Client: The target is bacterial isopentenyl-diphosphate Delta-isomerase: MVSFENDQLILVNNEDVSVGKMAKIECHLGSGHLHRGFSVFVFNAAGEVLLQRRSASKMLWPLYWSNACCSHPRYGESDTSAAHRRLREELGIRAELDFIYKFVYRAEYENIGVEHEMCSVWIGMAEAADVRVNENEISDWKFVSMDKLEKDLKTSPDTFTPWMKLEWLRLKNEFATLCPPRWQKRHES

The starting minibinder is: PPELNLLLDVLIDPKYRIGRDQFRAFYEIFEAYKKREGREVKATEFFDALAAEAEKRLENGEITEEEAEKTYLFFKDLLGNKLK

Predicted structure:
Amino acid sequence: MVSFENDQLILVNNEDVSVGKMAKIECHLGSGHLHRGFSVFVFNAAGEVLLQRRSASKMLWPLYWSNACCSHPRYGESDTSAAHRRLREELGIRAELDFIYKFVYRAEYENIGVEHEMCSVWIGMAEAADVRVNENEISDWKFVSMDKLEKDLKTSPDTFTPWMKLEWLRLKNEFATLCPPRWQKRHES
Amino acid sequence: PPELNLLLDVLIDPKYRIGRDQFRAFYEIFEAYKKREGREVKATEFFDALAAEAEKRLENGEITEEEAEKTYLFFKDLLGNKLK
């Protein structure tokens, strides 16, 4: 008999304290379970934002436009390690990532799946030449100007994932100096 | 149980698309299965039962090796990166 491997996610309380583990599918069924996740935003030197279009084979939010990378740490994995791992797996990108903030959100997909995350938000830099998408997970991708993104969010909001809309709004309102990033690598030496 | 047979038939039917449509079918069938069982059932337990049913059908010549592998790979993907 072939045994199924599955991702075990990190369950947390509202204070981001680990309270256990649970299979990914179980976290996303019913009313959902609060677990750790992350979102990565990637800018190029021109200040454009990397968007992915989720594969048709994705079971939740297929064919939606989203930020560069969204996923979950596995049980026993740090947020930093998971963010780098998934950015590499989905997009082939190896970039330094800066943690910006974390927040809790809940979103339902067509009343059959639920995302409920303590989500950490990260920013990094890459160029189109660095992108190598995993076609099993990503159907399309592009760098767009922030003006174009703002326009598309206003005219076609339902084509974007719910978490990206929340995250972009907060990045622009509270972290505008990092959108686009203009920093040299910050060192507190 | 009839839920296992129904889901297996959906998974091997070439007209069903991967992704949202298959996940909706899984969700509805799994909810019905839990109701018939009268208890909480983990998705992994349901997948093990489906795998056992697929193996039985393979041994009886009712499905091909390719069709049995499709059901396994679908649930592997559902537990992993294809879910979200």

Consultant: Every structure and outcome here comes from computational prediction, with no binding measurements behind it.

Client: The first step is A43N/N81K. In binder helix 3, A43 touches target I25 and makes a backbone hydrogen bond to E26. Binder loop residue N81 makes one to target K58 and touches R86 and E137. Is this version a better binder?

Consultant: No, it is predicted to be far poorer, so the start remains the incumbent. No reliable bound arrangement emerges, and neither change can be blamed individually.

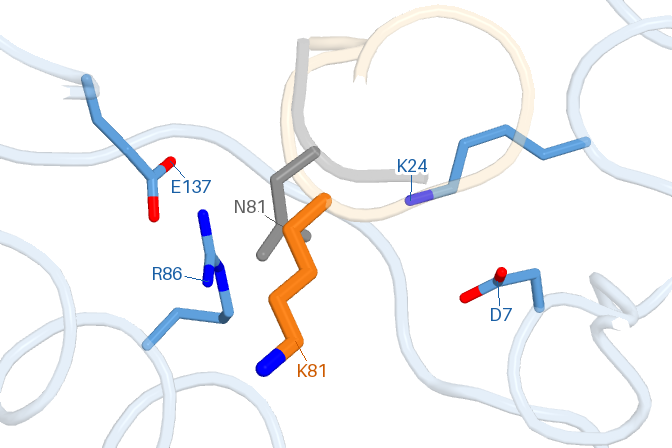
N81K near target D7, K24, R86 and E137, with the old side chain gray, the new one orange and target residues blue. In every panel, a dashed line is a polar contact in that particular model; only those that persist from model to model count as bonds in the text.

Client: L83, in the binder's tail, nestles against target K24, I25, H28, M59 and L60. Can I order L83I without losing binding?

Consultant: No, predicted binding drops. Isoleucine keeps the backbone hydrogen bond with target L60 but stops packing against it, and binder F23 loses target I25 and L60. Branching nearer the backbone probably fits less well, despite new contacts elsewhere.

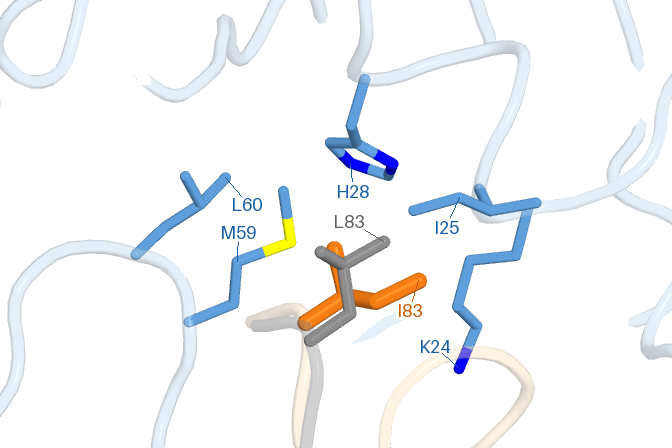
L83I among target K24, I25, H28, M59 and L60.

Client: Back to A43, beside target I25 and E26, and N81, beside target K58, R86 and E137. Does A43R/N81Y make a better binder?

Consultant: No, a far worse one in the prediction, with no convincing placement on the target. Added bulk at either position could be responsible.

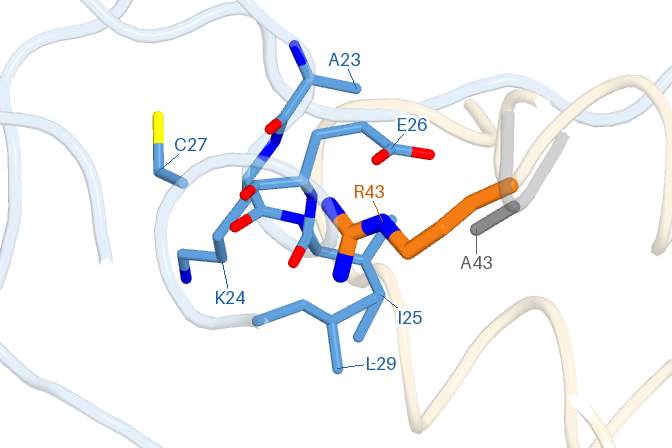
A43R laid onto the incumbent's pose, near target K24, I25, E26 and L29.

Client: The binder's terminal K84 forms salt bridges with target E115 and E117 and touches H72 and W163. Is K84T worth synthesizing for tighter binding?

Consultant: Yes, likely worth it: predicted binding improves, and K84T joins the incumbent. Threonine keeps a backbone hydrogen bond to target K58, hydrogen-bonds to K24 and touches H28 and H72. A small polar group may suit this spot better than a charge that must shed water to form its salt bridges.

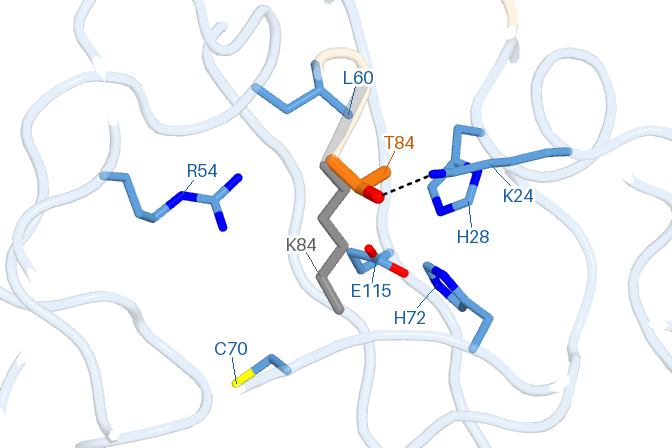
K84T with target K24, H28, H72 and E115.

Client: Binder K82, also in the tail, hydrogen-bonds to target S57, touches N136 and pairs backbones with M59. Is the binder worse after K82E?

Consultant: Yes, it is expected to bind far worse, and no trustworthy complex forms. A negative charge may be unwelcome near target E137, though that is an inference.

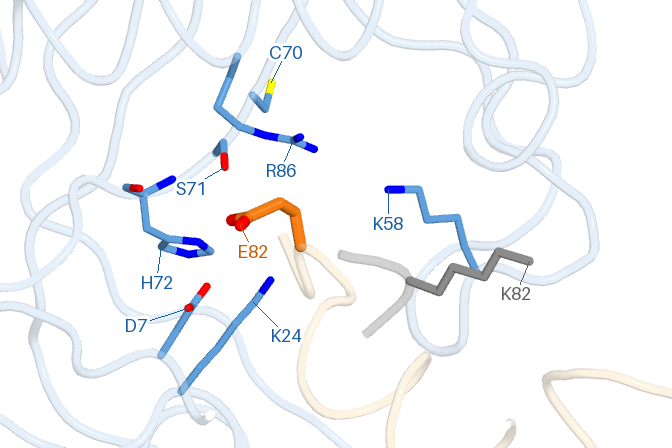
K82E laid onto the incumbent's pose, with target D7, K24, K58 and R86.

Client: In binder helix 3, F47 currently rests against target I25. What verdict would you give F47I?

Consultant: Favourable; computed binding goes up, and the change is kept. Isoleucine makes no consistent target contact, so the contacts do not explain the gain.

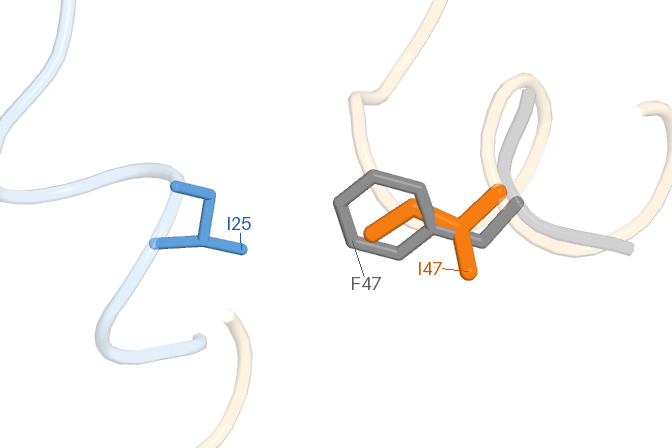
F47I with target I25.

Client: Returning to K82 and its hydrogen bond to target S57, is the K82M version better than the incumbent?

Consultant: No, they are predicted to be on par, so lysine stays. Methionine loses that bond but lies against target S57, K58, N136 and E137 and retains the backbone pairing with M59. The positive charge therefore seems dispensable.

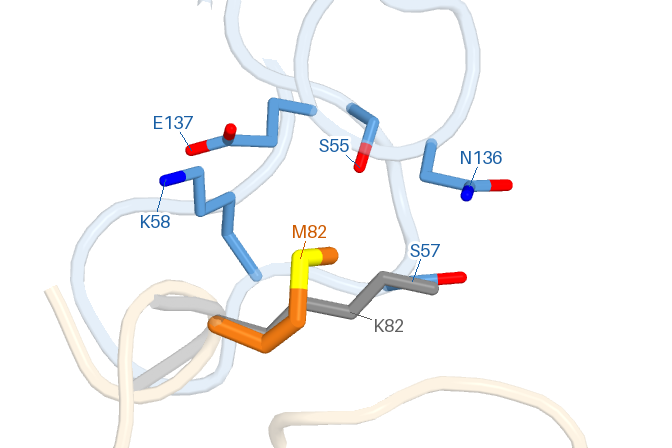
K82M near target S57, K58, N136 and E137.

Client: F74 in binder helix 4 touches target M59, while binder T84 meets target K24, H28 and H72. Can I order F74Y/T84W without losing binding?

Consultant: No, modelled binding falls sharply. Tyrosine only grazes target M59, and tryptophan settles against K24, I25, H28, M59 and L60, the target patch that binder L83 uses. Binder G80 loses its hydrogen bond to target K24. The tail may be crowded, but the tyrosine could also contribute.

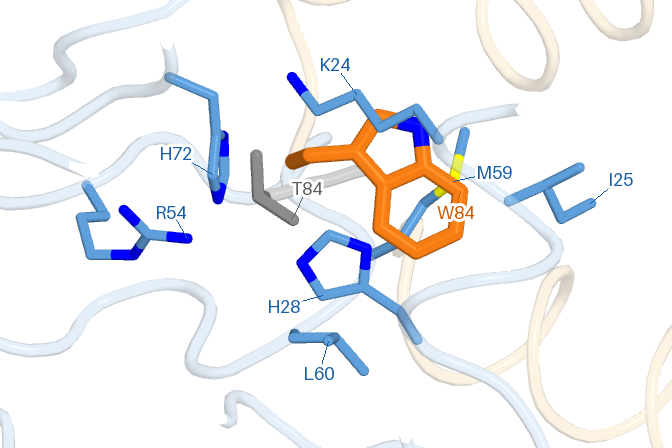
T84W among target K24, I25, H28, M59 and L60.

Client: Does T84H alone, replacing the threonine bonded to target K24, make a better binder?

Consultant: No, a worse one, by prediction. Histidine hydrogen-bonds to target E115 and touches H72 and W163, much where lysine sits in the start, giving up target K24 and H28. This position appears to prefer a compact side chain.

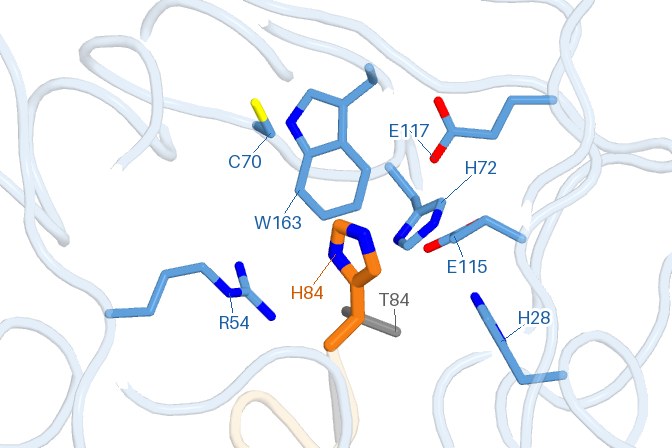
T84H near target H28, H72, E115 and W163.

Client: Binder loop residue G19 shares a backbone hydrogen bond with target A56. Is G19L worth synthesizing?

Consultant: No, it is predicted to bind far worse. Leucine touches target S57, but the backbone bond disappears, and binder L83 loses target H28. Glycine may permit a close approach or a turn that leucine cannot.

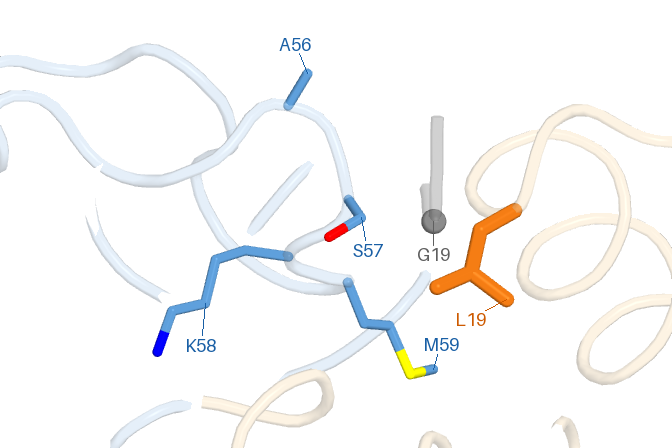
G19L beside target A56, S57, K58 and M59.

Client: In binder helix 2, R24 forms a salt bridge with target E110 and leans on I112. Is the binder worse after R24P?

Consultant: Yes, computed binding is much worse, with no dependable bound position. Proline cannot form that salt bridge and lacks the backbone hydrogen donor a helix uses, so it probably distorts the helix too.

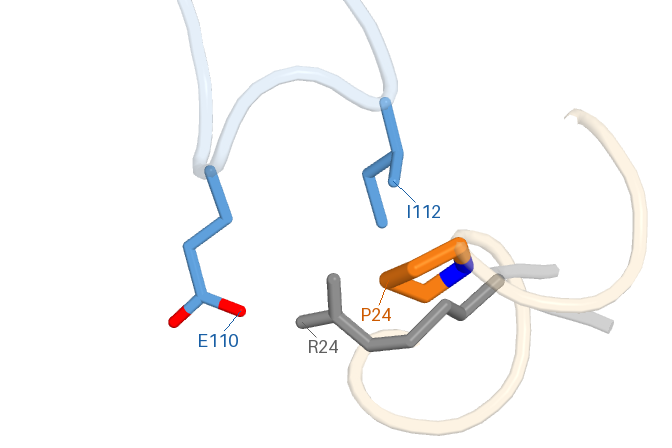
R24P laid onto the incumbent's pose, beside target E110 and I112.

Client: D77 in binder helix 4 only brushes target M59. What is your verdict on D77V?

Consultant: Unfavourable; predicted binding falls steeply, and the binder's placement becomes uncertain. Such a faint contact does not explain this. Valine's poor fit to helices may unsettle the stretch leading into the tail.

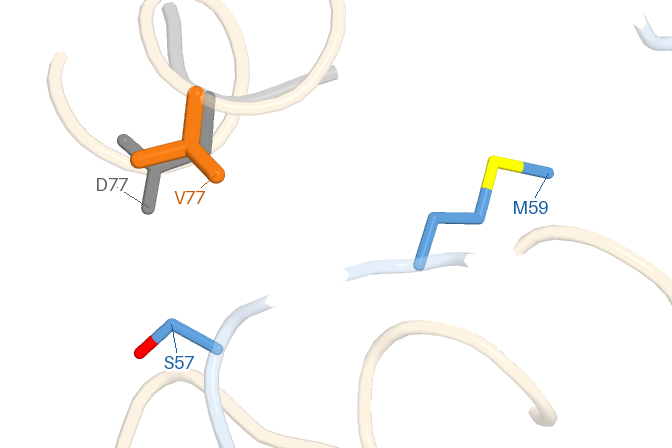
D77V with target S57 and M59.

Client: Binder loop residue K42 hardly reaches target E26. Is the K42R version better?

Consultant: No, the two are modelled as on par, and the incumbent stands. Arginine rests against target E26, and binder T44 gains a backbone hydrogen bond there, but binder G19 and N81 lose target A56 and R86, respectively. Gains and losses may cancel.

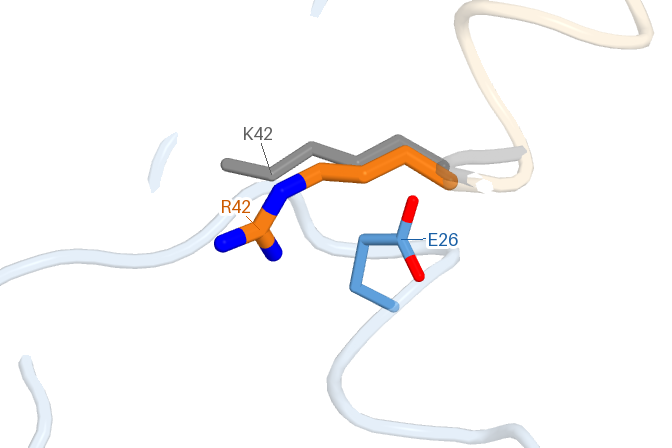
K42R beside target E26.

Client: In binder helix 2, R20 touches target P62 and Y109 and forms a salt bridge with E110. Binder Y27 lies against target L29 and I112. Can I order R20K/Y27V without losing binding?

Consultant: Yes, binding is expected to improve, and both changes enter the incumbent. Lysine keeps arginine's contacts and adds a hydrogen bond to target Y109, while valine retains only I112. Binder R24 gains a hydrogen bond to target E110's backbone, although binder G19 loses its bond to target A56. Better polar pairing may be the reason, but neither change is tested alone.

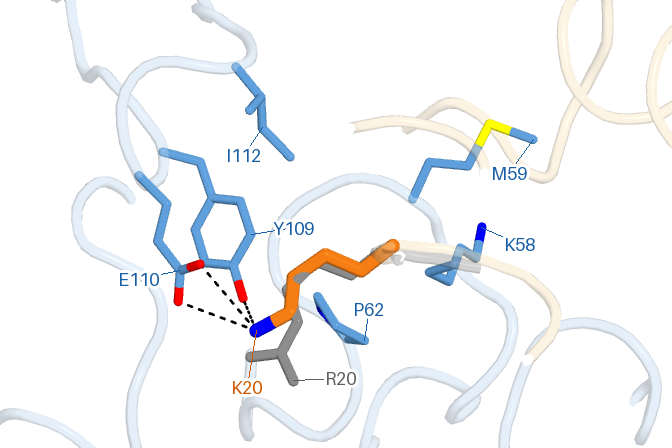
R20K near target P62, Y109, E110 and I112.

Client: Binder A43 still meets target I25 and E26, and binder N81 meets target K58 and E137. Does A43T/N81M make a better binder?

Consultant: No, the prediction is a worse one. Threonine adds packing and a hydrogen bond with target E26, and methionine preserves asparagine's contacts, so the contacts leave the decline unexplained.

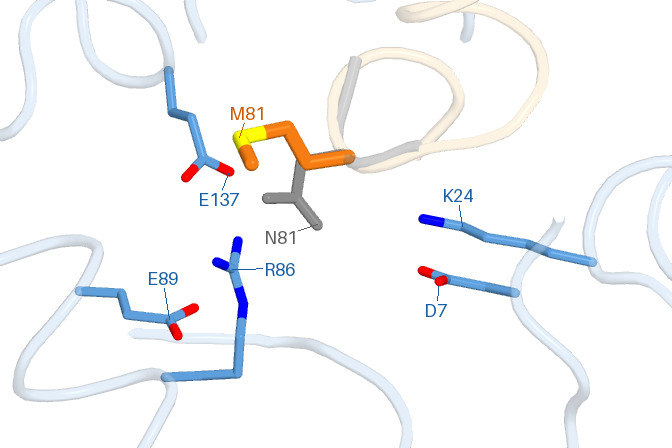
N81M near target K24, R86, E89 and E137.

Client: Binder loop residue I18 just skims target S57. Is I18K worth synthesizing?

Consultant: Probably not; predicted binding looks unchanged, so isoleucine stays. Lysine finds no lasting partner on the target, suggesting that this side chain contributes little to the interface.

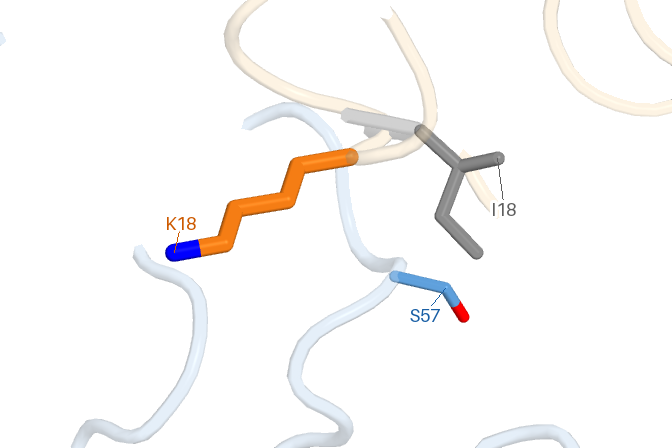
I18K with target S57.

Client: Which design comes out best overall?

Consultant: The one carrying R20K/Y27V/F47I/K84T, predicted to bind far better than the start, with a confidently modelled interface: PPELNLLLDVLIDPKYRIGKDQFRAFVEIFEAYKKREGREVKATEFIDALAAEAEKRLENGEITEEEAEKTYLFFKDLLGNKLT

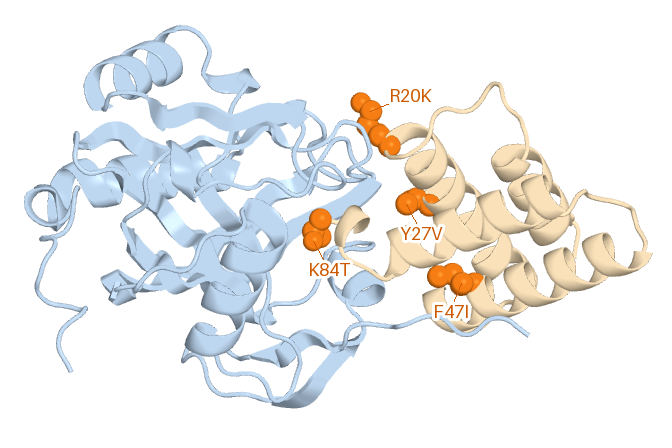
The final complex, with the target pale blue, the binder pale orange and side chains that differ from the start as orange spheres.

Client: What does this target want from a binder?

Consultant: The predictions favour hydrophobic cover for target I25, L29, M59, L60 and I112, supplied by binder F23, V27, F30, F74, L78, L79 and L83. Of these, only position 83 is varied alone, and there leucine beats isoleucine. Alongside, the binder's positively charged K20 and R24 pair with target E110.

The binder's tail makes backbone hydrogen bonds to target K24, K58, M59 and L60. It fares best with lysine or methionine at 82 and small, polar threonine at 84. Elsewhere in the binder, the predictions favour isoleucine at 47 and keeping G19, D77, A43 and N81, although the last two are only ever changed together.

They argue against proline at binder position 24, glutamate at 82 and larger residues at 84, and against choosing a change merely because it adds contacts.